The starting design is a 120-residue nanobody (VHH) that finds no settled position on its target, a NIPSNAP domain-containing protein from Pseudomonadota. Every structure here is computed, and every effect comes from comparing predicted interfaces, not from measurement.

Target sequence: MSIFMKATITVNAYKCNEFVEVLLSDLVPLLEEQGWKLHGCFVERFGSVKPAVVIDIWEMEDMAHVERVMKGDAYRNDPRYLRALPVVGAAVIEESLTFMEKRGGSLVCVYD

Starting nanobody: QGQLVESGGGLVQPGGSLRLSCADAGDNFEDYAMAWYRQAPGKERELVARIYDSGSTYYADFVKGRFTISRDNAKSTLYLQMNSLKPEDTAMYYCARIDISGLWLVRFYWGQGTRVTVSA

Predicted structure:
């Protein structure tokens, strides 16, 4: 039974683009190698002077898998994570993680 | 605010050794990842070594084999044993407490630094 996680990330607005670049290029591949699947990375678009908000939606096998990845040092010792860490530390102000059940619908690719 | 106080820096000749210490006056030392960073004049601050609360360690490529990071949770103290020092190791060395929570939330807490100078 899959578990879904929403990461709501409050970031410094001036560092948001750099954070998202590093997230998608360095950090997402690390977690996908651990078996997590990114369904989407979203940036809230309005509110120019407030901290920016980035939302990630992840799918994982179960809570035991979440714990193994989050408690393990494998992705946090990877050079990609270590390289990204200064950008992450400078950009991220707050983070909220919410675990969710999927009750219906599908996340589908939109074809042109 | 926990305070991090580094000590053990100084002037040493090439090939010499120093042991850096970092005392953490804050609470819950054992729950944090800790690290040593260094910054030479005109350069960016760079990771030297990290030790997680689990005891797992990581070393930057340029220092593996010469430096050893360790922690004493009973004394709330982080150490860096530096052997076979080279002139290029000359820098300000900073202790860092790293609060890694959740997925992307990372907080760095820095000490004042201790200077290491390697020269004849």

Residues are numbered sequentially along each chain, not by an antibody scheme. CDR1, CDR2 and CDR3 are the binder's variable loops, and all changes are to the binder.

## Position 102

Gly102 in CDR3 has no reliable contacts. How does Gly102 to Trp look for binding?

Unremarkable, with predicted binding about unchanged, so the starting design remains the running best. The tryptophan rests against target Glu95 and makes a backbone hydrogen bond to target Arg76, but these contacts bring no clear gain.

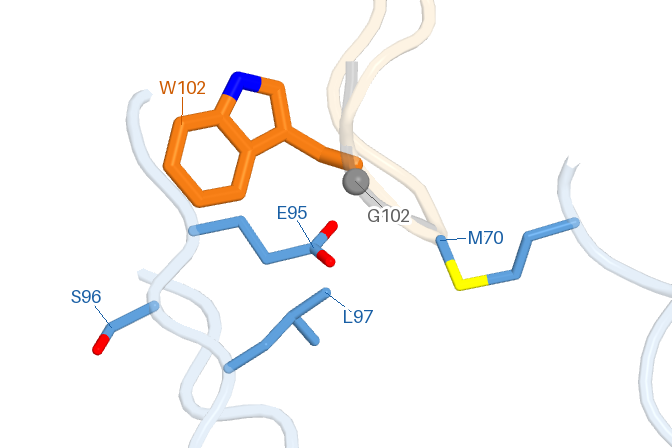
Gly102 to Trp, with the old residue gray, the new one orange, and target Met70, Glu95, Ser96 and Leu97 blue. Each close-up shows one of several predicted models, with close polar atoms joined by dashes; the text follows the consensus of the predictions, so the two can differ.

## Position 105

Does Leu105 to Ser, at a CDR3 site with no known partner, improve or worsen binding?

Neither; the prediction looks neutral, and leucine stays. The pose remains uncertain, but tolerance of a small polar residue suggests that leucine's bulk matters little here.

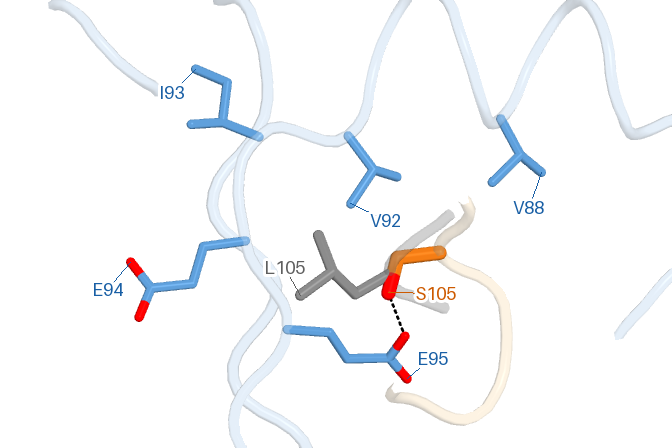
Leu105 to Ser beside target Val88, Val92, Ile93, Glu94 and Glu95.

## Position 104

Trp104, also in CDR3, cannot be placed reliably on the target. Would Trp104 to Gly improve affinity?

No, predicted affinity drops, and the change is discarded. No firm pose emerges. Glycine may cost the loop both a large hydrophobic surface and some stiffness.

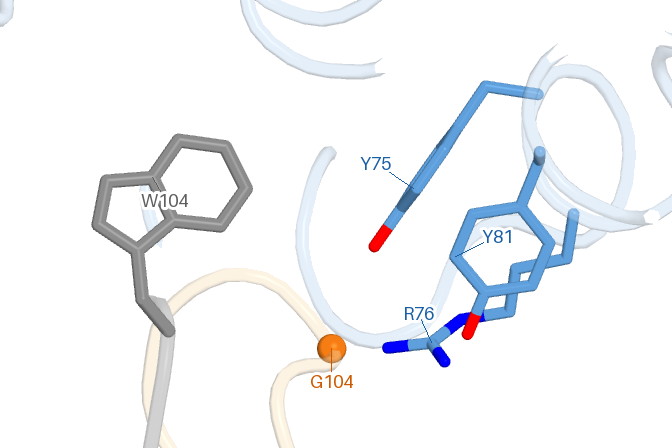
Trp104 to Gly near target Tyr75, Arg76 and Tyr81, with the old binder overlaid on the new pose.

## Position 100

Ile100 is a branched CDR3 residue with undefined contacts. Is Ile100 to Tyr an upgrade?

No, it is modelled as more of a sidegrade, and isoleucine stays. An aromatic ring seems acceptable here, though it does not settle the binder.

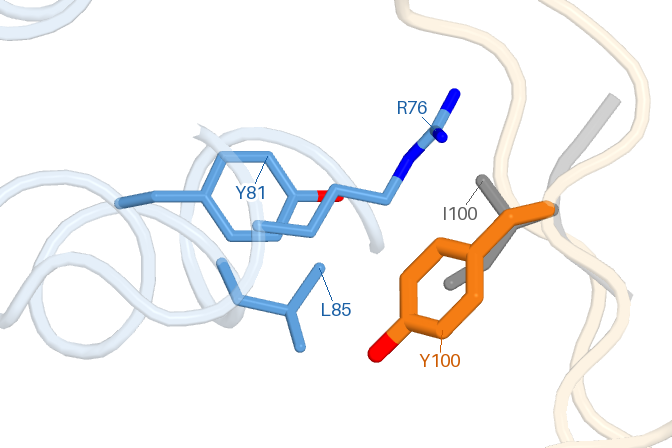
Ile100 to Tyr beside target Arg76, Tyr81 and Leu85.

## Positions 103 and 104

Neither of these CDR3 neighbours has an established partner. What is expected of Leu103 to Lys with Trp104 to His, relative to the running best?

Binding is predicted to be impaired, so neither is kept. The pose is still unresolved. Making two hydrophobic residues polar may remove a useful patch, but their effects cannot be separated.

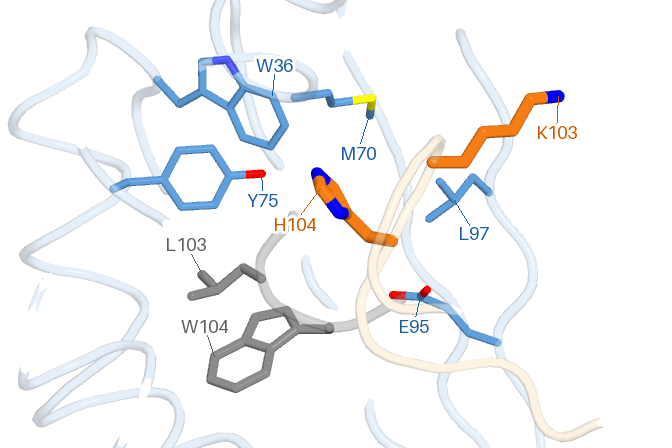
Leu103 to Lys and Trp104 to His near target Trp36, Met70, Tyr75, Glu95 and Leu97, with the old binder overlaid.

## Position 101

Ser101 in CDR3 has no dependable contacts. Does Ser101 to His sacrifice binding strength?

No, computed strength is roughly preserved, and serine stays. There is no reliable pose to show why the larger side chain is tolerated.

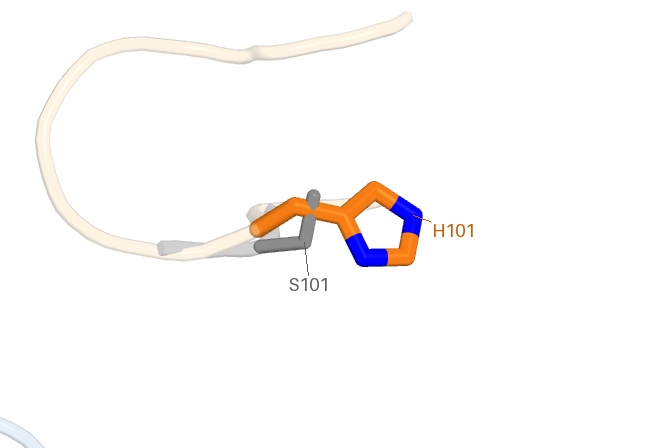
Ser101 to His, with no target residue close enough to draw.

## Positions 100 and 106

Both CDR3 residues are hydrophobic, with partners unknown. How does Ile100 to Asp with Val106 to Thr look for binding?

Poor; predicted binding deteriorates, and the pair is dropped. Placement remains uncertain. Burying a new charge or hydroxyl could be costly, though neither change can be singled out.

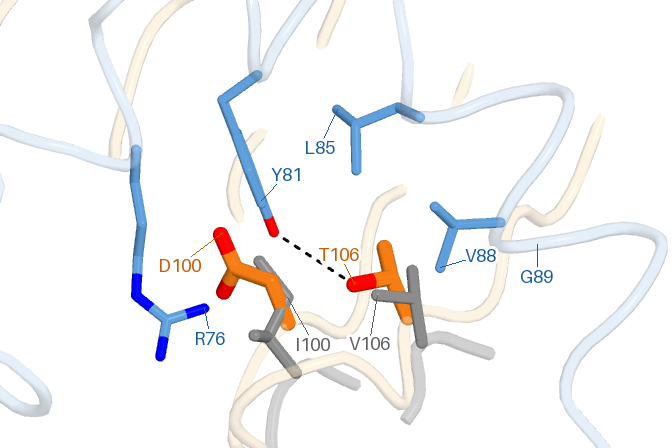
Ile100 to Asp and Val106 to Thr beside target Arg76, Tyr81, Leu85, Val88 and Gly89.

## Positions 54 and 104

Ser54 in CDR2, like Trp104, lacks defined contacts. Can you tell whether Ser54 to Asn with Trp104 to Gly improves or worsens binding?

It worsens predicted binding and is set aside, again without a firm pose. Trp104 to Gly is unfavorable alone, so it could account for the loss; the asparagine's effect is unknown.

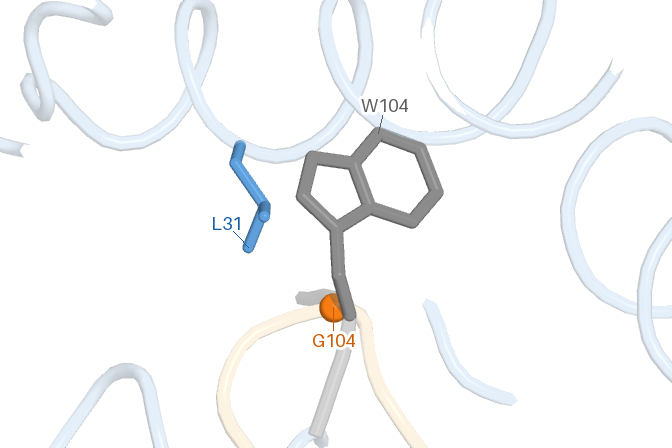
Trp104 to Gly near target Leu31, with the old binder overlaid on the new pose.

## Position 106

Val106 has no assigned partner. Would Val106 to Ile, adding one carbon to CDR3, improve affinity?

No, predicted affinity is about steady, and valine stays. The binder remains unplaced, and the similar chemistry of the two side chains plausibly explains the tie.

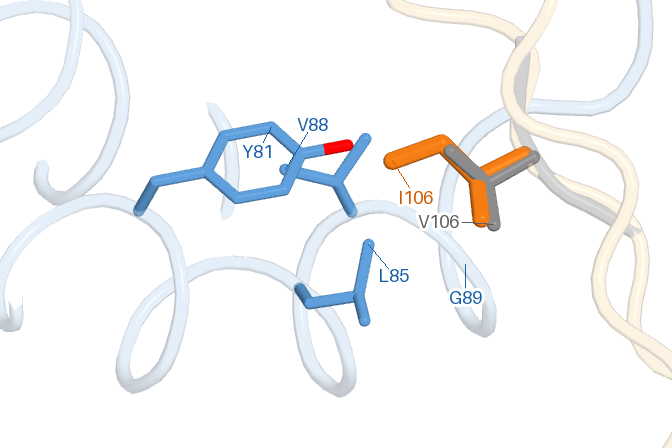
Val106 to Ile beside target Tyr81, Leu85, Val88 and Gly89.

## Position 58

Tyr58 lies in CDR2, its contacts undetermined. Is Tyr58 to Arg an upgrade?

No, the prediction is a sidegrade, so tyrosine stays. With the pose in doubt, contacts cannot explain why a positive charge serves about as well as a ring.

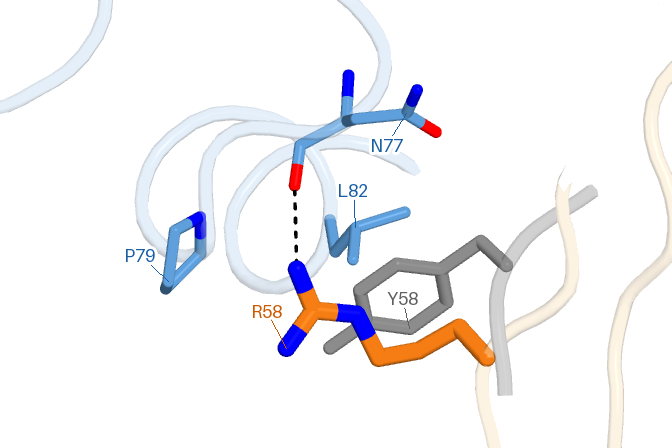
Tyr58 to Arg beside target Asn77, Pro79 and Leu82.

## Positions 58 and 100

Neither site has known contacts. How should Tyr58 to Thr in CDR2, with Ile100 to Tyr in CDR3, compare with the running best?

Expected binding is comparable, and neither is adopted. No pose is secure. Since Ile100 to Tyr is neutral alone, the ring at 58 seems dispensable in this background.

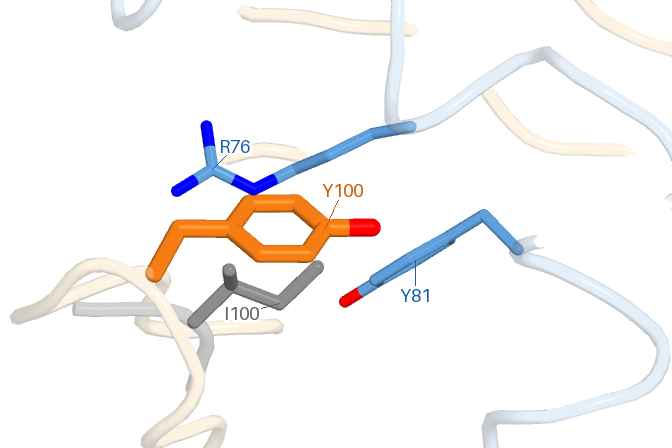
Ile100 to Tyr beside target Arg76 and Tyr81.

## Positions 102 and 106

Both CDR3 sites lack firm contacts. Does Gly102 to His with Val106 to Ile sacrifice binding strength?

Yes, predicted strength is sacrificed, and the starting design stays. Val106 to Ile is neutral alone, which points to the histidine or the combination. Bulk alone is an unlikely cause, since tryptophan is tolerated at 102, and the uncertain pose offers no explanation.

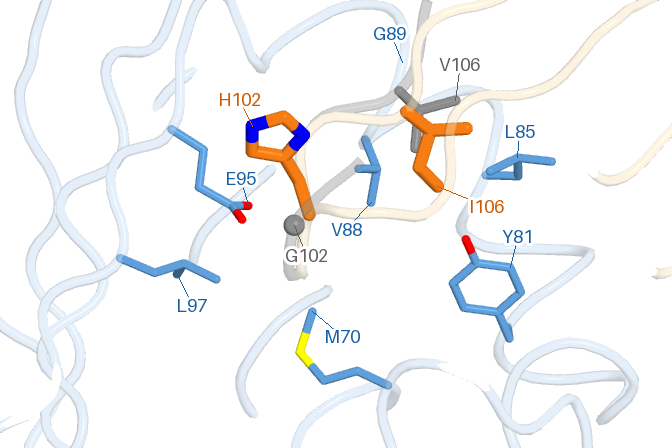
Gly102 to His and Val106 to Ile amid target Met70, Tyr81, Leu85, Val88, Gly89, Glu95 and Leu97.

## Position 103

Leu103 in CDR3 has no resolved partner. How does Leu103 to Glu look for binding?

Poor; modelled binding deteriorates, and leucine is retained. The pose is unclear, but this site may need a hydrophobic side chain, which would also fit the loss in the variant containing Lys103.

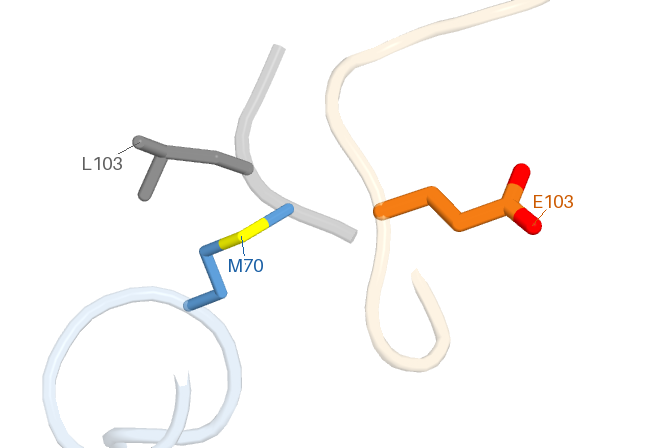
Leu103 to Glu near target Met70, with the old binder overlaid on the new pose.

## Position 33

Ala33 is a small CDR1 residue without established contacts. Does Ala33 to Glu improve or worsen binding?

It improves predicted binding, and this variant becomes the running best. The binder now takes a defined pose, in which Glu33 forms a salt bridge with target Arg76. That charge pairing, impossible for alanine, probably helps anchor it.

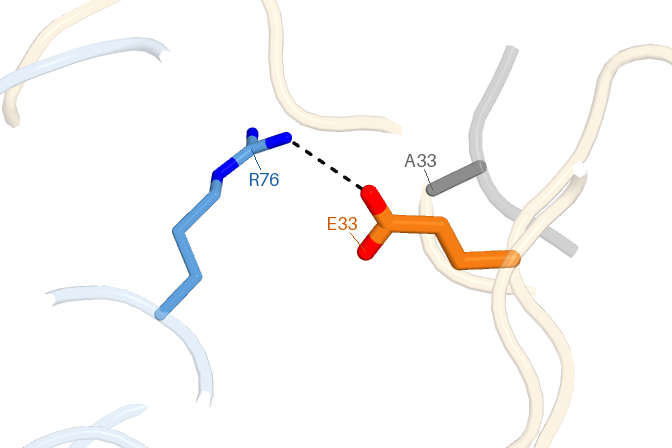
Ala33 to Glu beside target Arg76.

## Positions 31 and 53

In the Glu33 design, neither Asp31 in CDR1 nor Asp53 in CDR2 touches the target consistently. Would Asp31 to Lys with Asp53 to Glu improve affinity?

Yes, predicted affinity improves, and both are carried forward. Lys31 makes no lasting contact, while Glu53 just grazes target Arg76. The longer acid may bring its charge nearer the arginine, but the contact is thin evidence, and neither change is tested alone.

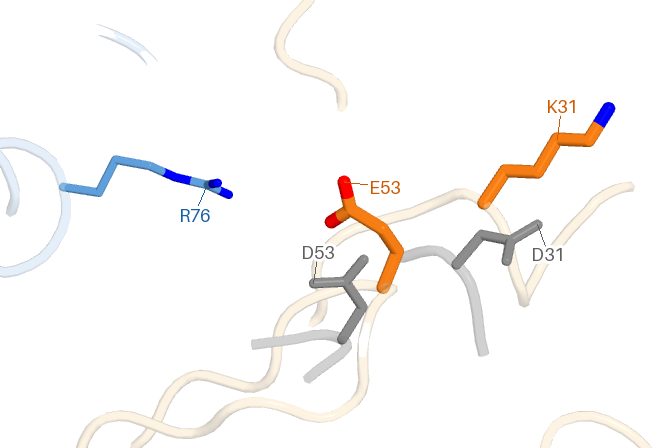
Asp31 to Lys and Asp53 to Glu, shown with target Arg76.

## Position 52

Tyr52 in CDR2 lies against target Arg76 and hydrogen-bonds to target Asn77. Is Tyr52 to Thr an upgrade?

Yes, a large predicted upgrade, and it is kept. Thr52 still touches Arg76 but loses the hydrogen bond, so its own contacts do not explain the gain. Binder Glu53 now forms a salt bridge with Arg76, suggesting that removing the bulky ring lets the loop close in.

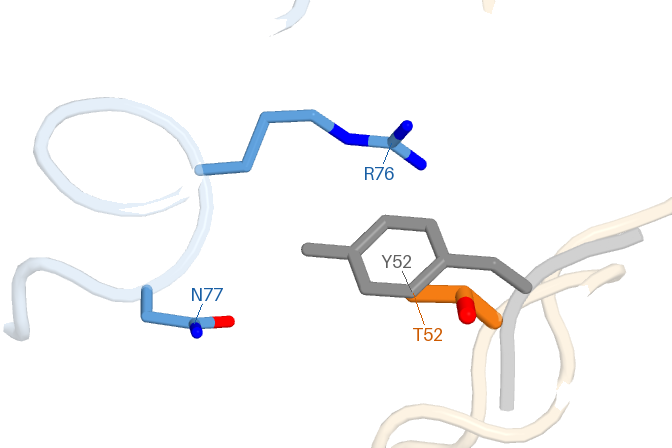
Tyr52 to Thr beside target Arg76 and Asn77.

## The resulting design

The overall best carries Asp31 to Lys, Ala33 to Glu, Tyr52 to Thr and Asp53 to Glu. It is predicted to bind far better than the start, with moderate confidence in its interface.

Final sequence: QGQLVESGGGLVQPGGSLRLSCADAGDNFEKYEMAWYRQAPGKERELVARITESGSTYYADFVKGRFTISRDNAKSTLYLQMNSLKPEDTAMYYCARIDISGLWLVRFYWGQGTRVTVSA

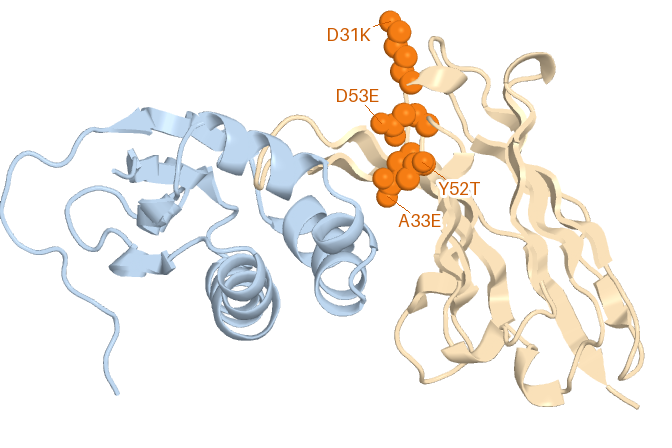
The whole complex, with the target pale blue, the binder pale orange, and side chains that differ from the start as orange spheres.

## What this target wants

The predictions favor acidic side chains around target Arg76. Binder Glu33 and Glu53 both form salt bridges with it, and compact threonine is preferred to tyrosine at 52. Nearby, binder Arg50 hydrogen-bonds to target Asn77 and the Arg76 backbone.

They also favor a hydrophobic CDR3. Binder Trp104 nestles among target Ile9, Phe19, Leu23, Leu27 and Leu31 and hydrogen-bonds to Asp56, while binder Leu103 meets target Trp36, Met70 and Leu97. Binder residues 103 to 105 make backbone hydrogen bonds with target Glu95, which may explain why serine is tolerated at 105. Binder Arg107 bonds to the backbone of target Val92 and Ile93.

The target's helical surface from Leu82 to Gly89 is covered by binder Tyr37, Leu47, Tyr58, Val106 and Phe108, although position 58 accepts substitutes in the starting design.

The predictions argue against stripping the large aromatic side chain from 104 or placing a charge at 103. Less certainly, because they appear only in paired changes, they disfavor Asp100 with Thr106, and His102 with Ile106.